The target is a Sigma-54 factor interaction domain-containing protein.

Target sequence: MMRQDAEIMGMLASMIAPAVELYLIENVDKVRLENENRRLKSALRRRFKPANIIGNSKPMQEVYTLVGKVAATKATVLILGESGVGKELVANAIHYNSPSAEGPFIKANCAALPESLAESELFGHEKGSFTGALALHKGYFEQADGGTLFLDEVGELSLTMQAKLLRVLQEKKFERVGGARPVQIDVRIIAATNRDLGEMVQAGTFREDLYYRLNVFPLTIPALRDRGSDVITLADHFVTTFSAQNGKSVKRISTPALNMLMSYHWPGNVRELENVMERAVILSDDEVIHAYDLPPSLQTPQETGTALNGPLEGRVRALEYEMIVEALKNTNGNVGEAARDLGVSRRVLGMRMERHGLTYKTFRTARLHSVKQ

Starting minibinder: QDYLSDEELDEMARLIRERFGDDSPESKRLLKNFKAVYEEGEQNGWTREFLLAFMAYHWELAEERARSR

This is the structural model for those sequences.
Amino acid sequence: MMRQDAEIMGMLASMIAPAVELYLIENVDKVRLENENRRLKSALRRRFKPANIIGNSKPMQEVYTLVGKVAATKATVLILGESGVGKELVANAIHYNSPSAEGPFIKANCAALPESLAESELFGHEKGSFTGALALHKGYFEQADGGTLFLDEVGELSLTMQAKLLRVLQEKKFERVGGARPVQIDVRIIAATNRDLGEMVQAGTFREDLYYRLNVFPLTIPALRDRGSDVITLADHFVTTFSAQNGKSVKRISTPALNMLMSYHWPGNVRELENVMERAVILSDDEVIHAYDLPPSLQTPQETGTALNGPLEGRVRALEYEMIVEALKNTNGNVGEAARDLGVSRRVLGMRMERHGLTYKTFRTARLHSVKQ
Amino acid sequence: QDYLSDEELDEMARLIRERFGDDSPESKRLLKNFKAVYEEGEQNGWTREFLLAFMAYHWELAEERARSR
Repeated sequence: MMRQDAEIMGMLASMIAPAVELYLIENVDKVRLENENRRLKSALRRRFKPANIIGNSKPMQEVYTLVGKVAATKATVLILGESGVGKELVANAIHYNSPSAEGPFIKANCAALPESLAESELFGHEKGSFTGALALHKGYFEQADGGTLFLDEVGELSLTMQAKLLRVLQEKKFERVGGARPVQIDVRIIAATNRDLGEMVQAGTFREDLYYRLNVFPLTIPALRDRGSDVITLADHFVTTFSAQNGKSVKRISTPALNMLMSYHWPGNVRELENVMERAVILSDDEVIHAYDLPPSLQTPQETGTALNGPLEGRVRALEYEMIVEALKNTNGNVGEAARDLGVSRRVLGMRMERHGLTYKTFRTARLHSVKQ
Repeated sequence: QDYLSDEELDEMARLIRERFGDDSPESKRLLKNFKAVYEEGEQNGWTREFLLAFMAYHWELAEERARSR
């Protein structure tokens, strides 16, 4: 088993190794030439941001590496990932680091297109092609000619539209609604979805031929929960941004609030985090985001299945947690001193710590010996 | 030959079937991915090296799926 696997990989390596070496040499030279070409454009690209992809976790570094490799090509890219992970930002990065960076960058959200309008929006229509067609309308494909078309939520297209999309991808031309004259285009496709297209093919809701035509370079963006401490980096970014936008002076996030942010699974990913942090900044009364500024749902993953706790009870619990953690930090885990600072008995504080899952050991630091002359 | 000889294509197909199973869904999927990459490369005028790099990428993704299950 191991021996045969090593031999198979050796055969693949011998077939691929000269190609990989030459690919690396060509990519270095191609990147150098592209950097010279892009020196004049760098200021424009900063606004539309590769730089808006925030985070330095290992999974995200792999995403950045793949973006760098594919952007220099005209390959079709299929961006995969949960809702709210930032697929549009990755599409921006691919376009603005590509040979087509000077060309149009047209973005279409396939879920936002009513089926009755989708054909006209994508492919355009001739004057008089239907009631209300008052003039020639250029569709997204024609608008994107010489550049890039980003098809967001591509899994939401009807089977009819999928067939038309496939034909355009294969033939590099299409006809407007009501027209017979082909329109020739040269458009790079970047598609994105949060759906499992493979399962949709098996269910008959997505065309197999289109799937493989889109799946030339699949690129998966990890969920926020799999990005390690990127949630903290992103939260800090949002606090800074929303403080400036709302005229607030919020500067940091308390340790208890950071613990809540790190413990949550973020089903809505970066978009959910953004909404949570915006609300927390608006609600904040001082320079710090506290645990009680965050929604109760973050406070109680083990209790989240109940609506009976309510906002008041959740906020009171979060406030208690914040105060206990601060007192323990200030006393280096000395429960007796912390209890005194909080105005409760050591027994009461111990019981409250247990309810919150807190232990004094987390707050202990190395004790320096005090020397008096 | 321009991209891959018939012998190279046959060898790739043999290696895929050996690694992932002769009639398995995984082998069929990877062969279809290779076909789609080949057609994309022809339409875009890719070098042989770019073509092989994209195929190797799909192989790596197939290996990751096999390890996760």

Every structure and binding outcome here is a prediction from modeling, and none is a measurement.

Is the binder with M12A/N44E/H58Q predicted to be weaker or stronger than the starting design?

Result: Far weaker. In the starting binder, M12 in helix 1 has no stable contact, and N44 in helix 2 only grazes the target's K74. H58 in helix 3 hydrogen-bonds to the backbone of target N215 and V216 and rests against N215 and P218. The mutant cannot be placed reliably on the target. Losing the histidine is a plausible cause, but the mutations come together, so none can be singled out. The starting design remains the current lead.

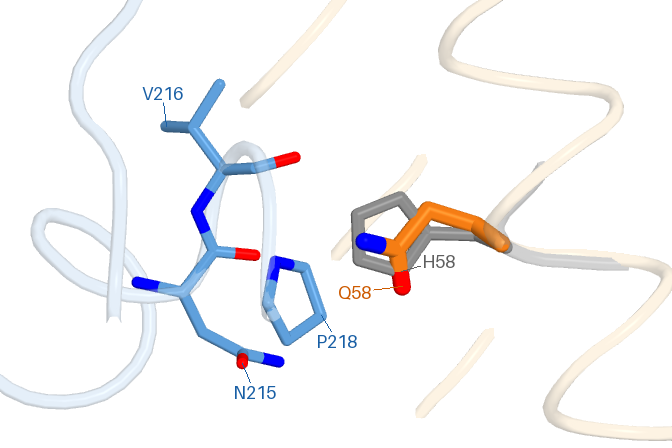
H58Q is overlaid on the earlier pose near target N215, V216 and P218, with the old side chain gray, the new one orange and target residues blue. In every panel, a dashed line is a polar contact in that particular model; a bond that most other predictions lack is treated as absent in the text.

After E42K/F54I/A66E, does predicted binding go down?

Result: No, it goes up. Binder positions 42 and 66 have no lasting contact before or after. In helix 3, F54 lies against target A75, V216 and F217, whereas the smaller I54 keeps only F217. Other binder residues gain contacts: Q43 with target K172, W46 with V216 and F50 with T73. Removing the ring may let these neighbors settle closer, though the charge changes could also contribute. All three mutations carry forward in the current lead.

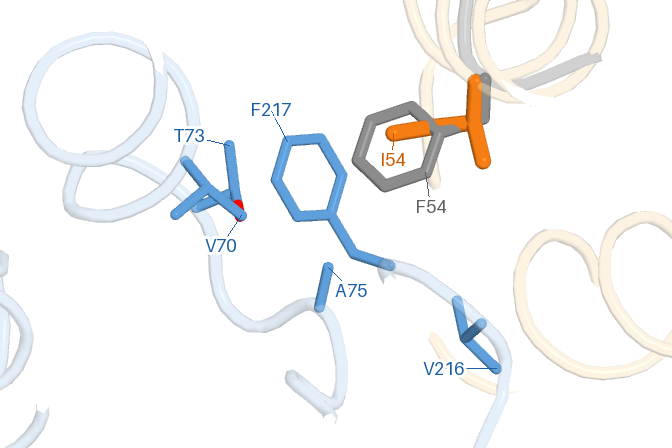
F54I is shown with target V70, T73, A75, V216 and F217.

Would E40I make the binder better?

Result: Probably not; predicted binding looks about the same. E40, in helix 2, hydrogen-bonds to the side chain and backbone of target T76, forms a salt bridge with R213 and touches V216. Isoleucine gives these up and simply leans on R213. The pose shifts, and target K172 trades its contact with binder Q43 for a hydrogen bond with N44. That rearrangement may offset the losses. The current lead stays.

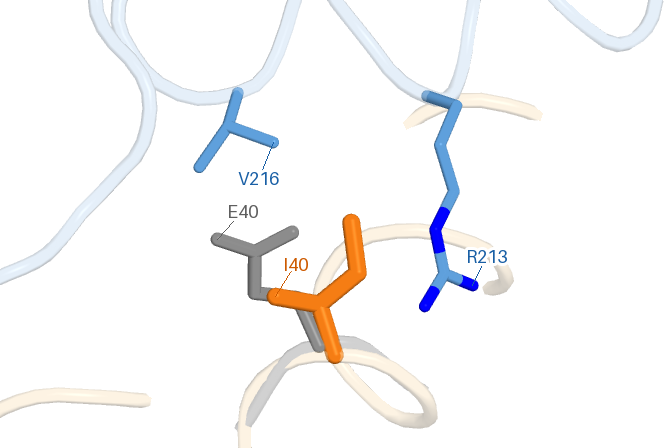
E40I is shown near target R213 and V216, with the old binder overlaid on the new pose.

Is predicted binding impaired by Q43L?

Result: No, it is roughly preserved. Q43, in helix 2, hydrogen-bonds to target R213 and the backbone of Q170, and touches K172. Leucine cannot make those bonds but fits against Q170 and K172. Binder R29 also loses target Y212, and E40 loses its bond to the T76 backbone. Nonpolar contact seems able to stand in for the glutamine's bonds, but Q43L offers no gain and is not kept.

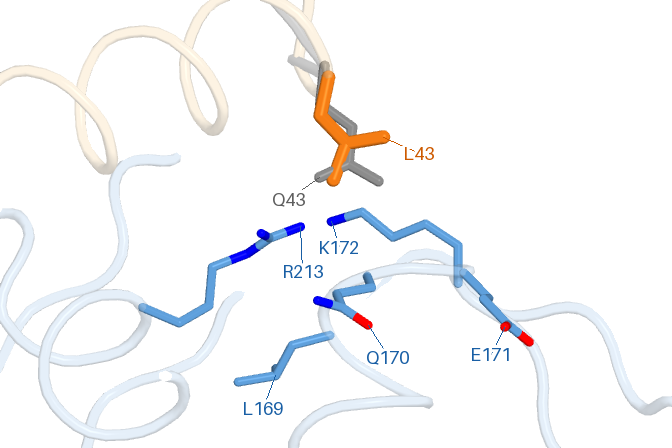
Q43L is shown with target Q170, K172, R213 and their neighbors.

With H58M, is binding expected to be weaker or stronger?

Result: Much weaker. Modeling finds no dependable placement for this mutant. Methionine is flexible and nonpolar, so it can reproduce neither the histidine's hydrogen bonds to the backbone of target N215 and V216 nor its flat ring against N215 and P218. This single mutation suggests that H58 is an anchor, and the current lead retains it.

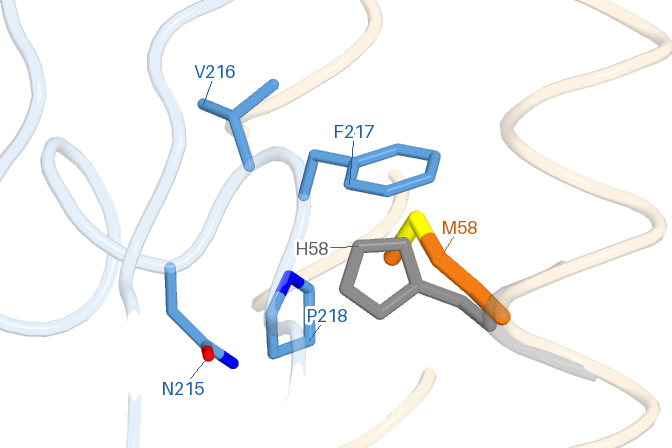
H58M is overlaid on the earlier pose beside target N215, V216, F217 and P218.

Does modeled binding fall after Q43F?

Result: Yes, it falls sharply. Phenylalanine keeps the contact with target K172 but loses the hydrogen bonds to Q170 and R213. Leucine loses those bonds too and is tolerated, so their loss alone is an unlikely explanation. The larger, rigid ring probably fits poorly here, and unlike leucine it does not rest against Q170. Q43 stays.

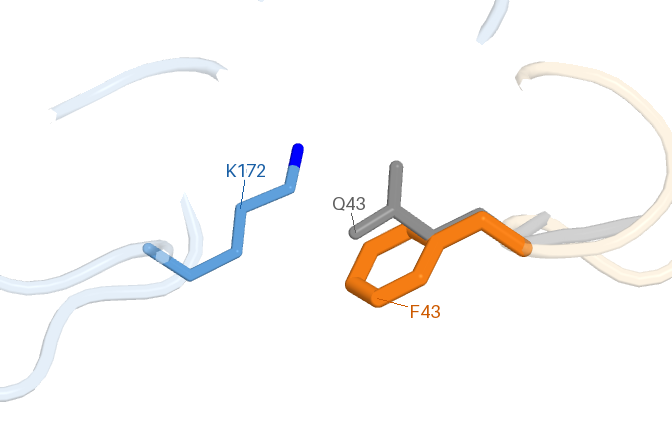
Q43F is shown beside target K172, with the old binder overlaid on the new pose.

Would A36N be expected to improve the binder?

Result: Probably not; predicted binding looks worse. A36, in helix 2, sits against target Y212. Asparagine keeps that contact and adds a hydrogen bond to the Y212 backbone, but the pose shifts and binder E40 loses its bond to the backbone of target T76. The larger side chain may disturb a close fit between helices, costing more than the new bond returns. The current lead keeps alanine.

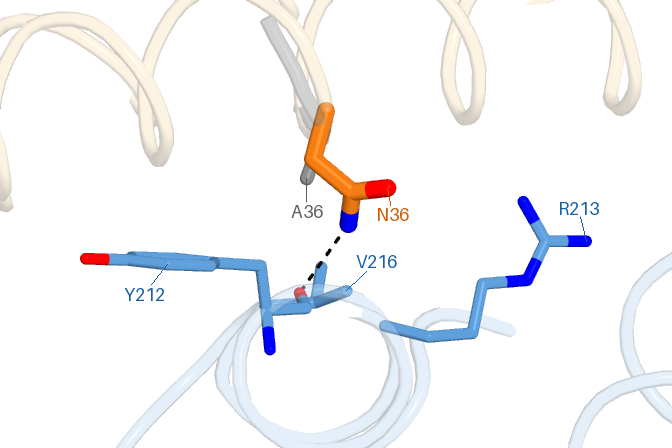
A36N is shown near target Y212, R213 and V216, with the old binder overlaid on the new pose.

Does V37D impair binding in the model?

Result: Yes, severely. V37, in helix 2, makes a nonpolar contact with target V216, and with aspartate there the binder has no reliable docked position. A carboxylate facing valine would have to shed water without gaining a partner, which likely explains the drop. The mutation is discarded.

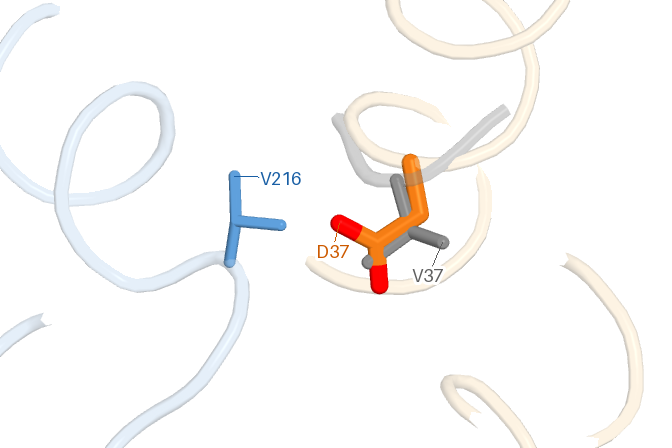
V37D is overlaid on the earlier pose next to target V216.

Is the binder with I54T predicted to be stronger or weaker?

Result: Stronger. I54 rests on target F217, while threonine only brushes V216 and F217. The pose shifts, and binder F50, one helical turn away, now reaches F217. A smaller residue at 54 apparently makes room for that aromatic contact, which also fits the earlier gain by the mutant containing F54I. I54T joins the current lead.

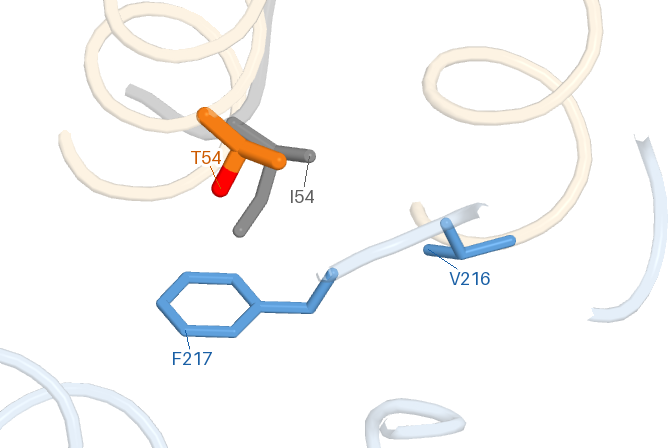
I54T is shown with target V216 and F217.

Following L15A, does predicted binding decline?

Result: No, it stays about level. In the current lead, L15 in helix 1 has no persistent contact with the target. Alanine picks up a contact with target M11, and the binder's M12 meets the target's M15. These additions seem to be peripheral, and L15A is not carried forward.

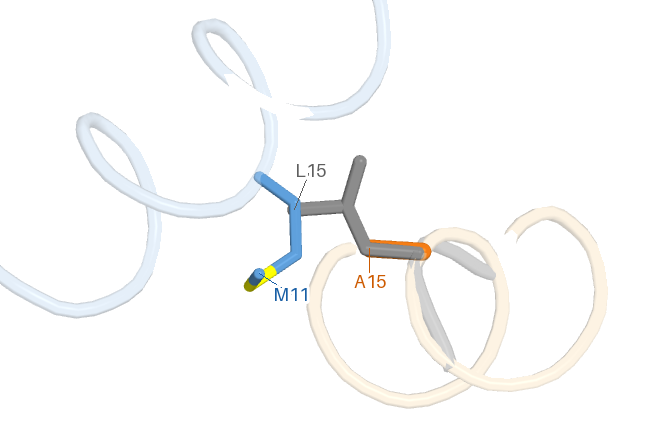
L15A is shown near target M11, with the old binder overlaid on the new pose.

Would N44E make for a better binder?

Result: Probably, yes; predicted binding improves. N44, in helix 2, makes only glancing contact with target K172. The longer, negatively charged glutamate forms a salt bridge with that lysine. This appears to outweigh both the nearby like charge of target D186 and the loss of binder Q43's hydrogen bond to R213 as the pose shifts. N44E enters the current lead. It was also part of the first mutant, a reminder that a combination's outcome does not judge each member.

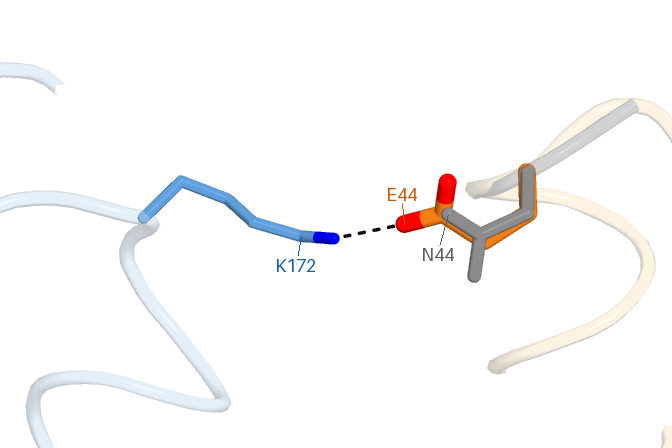
N44E is shown beside target K172, with the old binder overlaid on the new pose.

Is binding predicted to suffer from E40Q?

Result: No, it is about preserved. In the current lead, E40 no longer has its salt bridge with target R213. Glutamine keeps the hydrogen bonds to the side chain and backbone of T76, along with the V216 contact. The pose shifts, and binder Q43 regains its bond to R213. As with E40I, the charge at 40 looks dispensable. The current lead is unchanged.

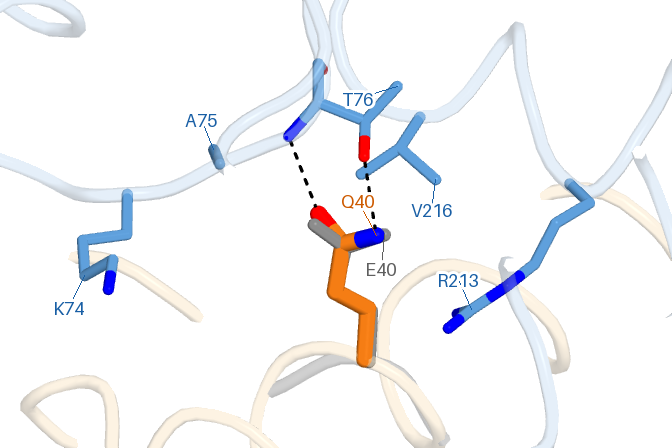
E40Q is shown with target K74, A75, T76, R213 and V216.

Weaker or stronger in the model: the binder with H58Q alone?

Result: Weaker. Glutamine preserves the hydrogen bonds to the backbone of target N215 and V216 but loses the ring's close fit against N215 and P218. New contacts elsewhere, from binder E11, M12 and E49 to target M11, M15 and V20 respectively, do not make up for it. Together with the larger loss from H58M, this suggests that both hydrogen bonding and ring shape matter. H58 stays.

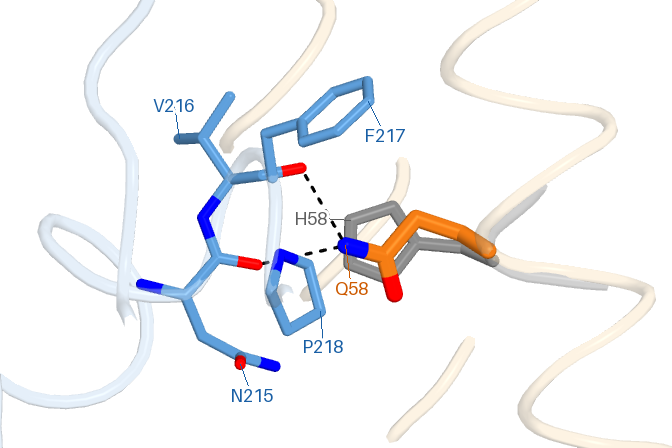
H58Q is shown with target N215, V216, F217 and P218.

After W46Y, is binding expected to go down?

Result: Yes, a long way. W46, in the loop between helices 2 and 3, spans target A75 and V216. Tyrosine touches only A75, although binder Q43 recovers its hydrogen bond to R213. The broad indole ring probably covers this nonpolar patch in a way the smaller ring cannot. The current lead keeps tryptophan.

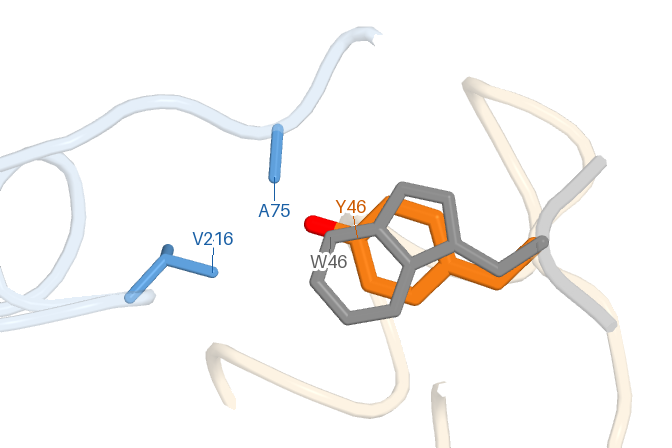
W46Y is shown with target A75 and V216.

Would E64R strengthen predicted binding?

Result: Probably not; it looks essentially unchanged. E64, in helix 3, has no regular partner on the target. Arginine forms a salt bridge with target E62, and the pose shifts. A salt bridge at the edge of an interface competes with water, which may be why this one adds little. E64R is not adopted.

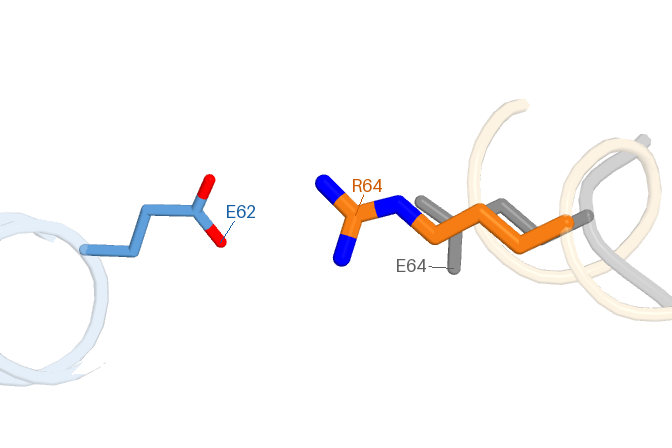
E64R is shown beside target E62.

Is modeled binding impaired by A36P/A53I/E60K?

Result: Yes, greatly. In the current lead, A36 touches target Y212, while A53 and E60 in helix 3 make no consistent contact. The mutant yields no trustworthy complex. Proline could distort helix 2 just where it meets Y212, but its effect cannot be separated from those of the other mutations. None is kept.

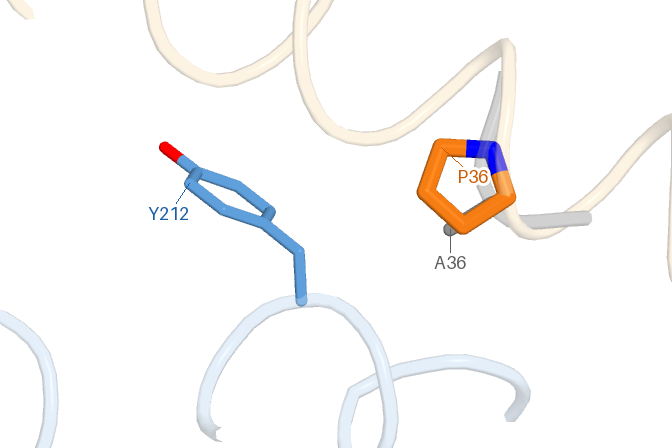
A36P is shown near target Y212.

The best design overall carries E42K/N44E/F54T/A66E. It is predicted to bind far better than the starting design, and its interface is modeled with confidence.

Final sequence: QDYLSDEELDEMARLIRERFGDDSPESKRLLKNFKAVYEEGKQEGWTREFLLATMAYHWELAEERERSR

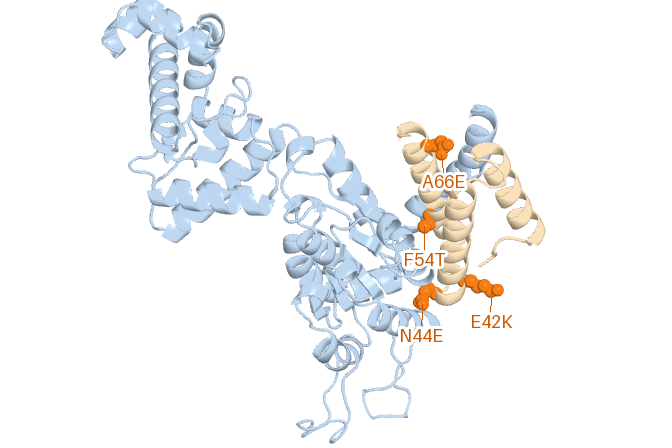
The final complex is shown with the target pale blue, the binder pale orange and the side chains that differ from the start as orange spheres.

The predictions favor a binder that covers the target's stretch from Y212 to P218 and the neighboring loop from T73 to T76. In binder helix 2, R29, K32, N33 and A36 gather around target Y212, with K32 also pairing with E208 and N33 hydrogen-bonding to N215. Position 36 does best as a small alanine, position 37 as a nonpolar residue against target V216, and position 44 as an acid that reaches target K172. Position 40 accepts glutamate, glutamine or isoleucine, and position 43 accepts glutamine or leucine.

Beyond helix 2, the models favor tryptophan at 46, across target A75 and V216, and histidine at 58, for both its backbone hydrogen bonds and its ring. Binder F50 lies against target V70, T73, A75 and F217, apparently helped by a small residue such as threonine at 54. Binder Y57, never mutated, rests on target L66, F217 and P218 and hydrogen-bonds to the P218 backbone.

The predictions argue against a negative charge at 37, an aromatic ring at 43, a smaller ring at 46, and replacing H58. Asparagine at 36 is also disfavored, and proline there is suspect. Extra contacts from positions 15 and 64 bring no clear predicted benefit.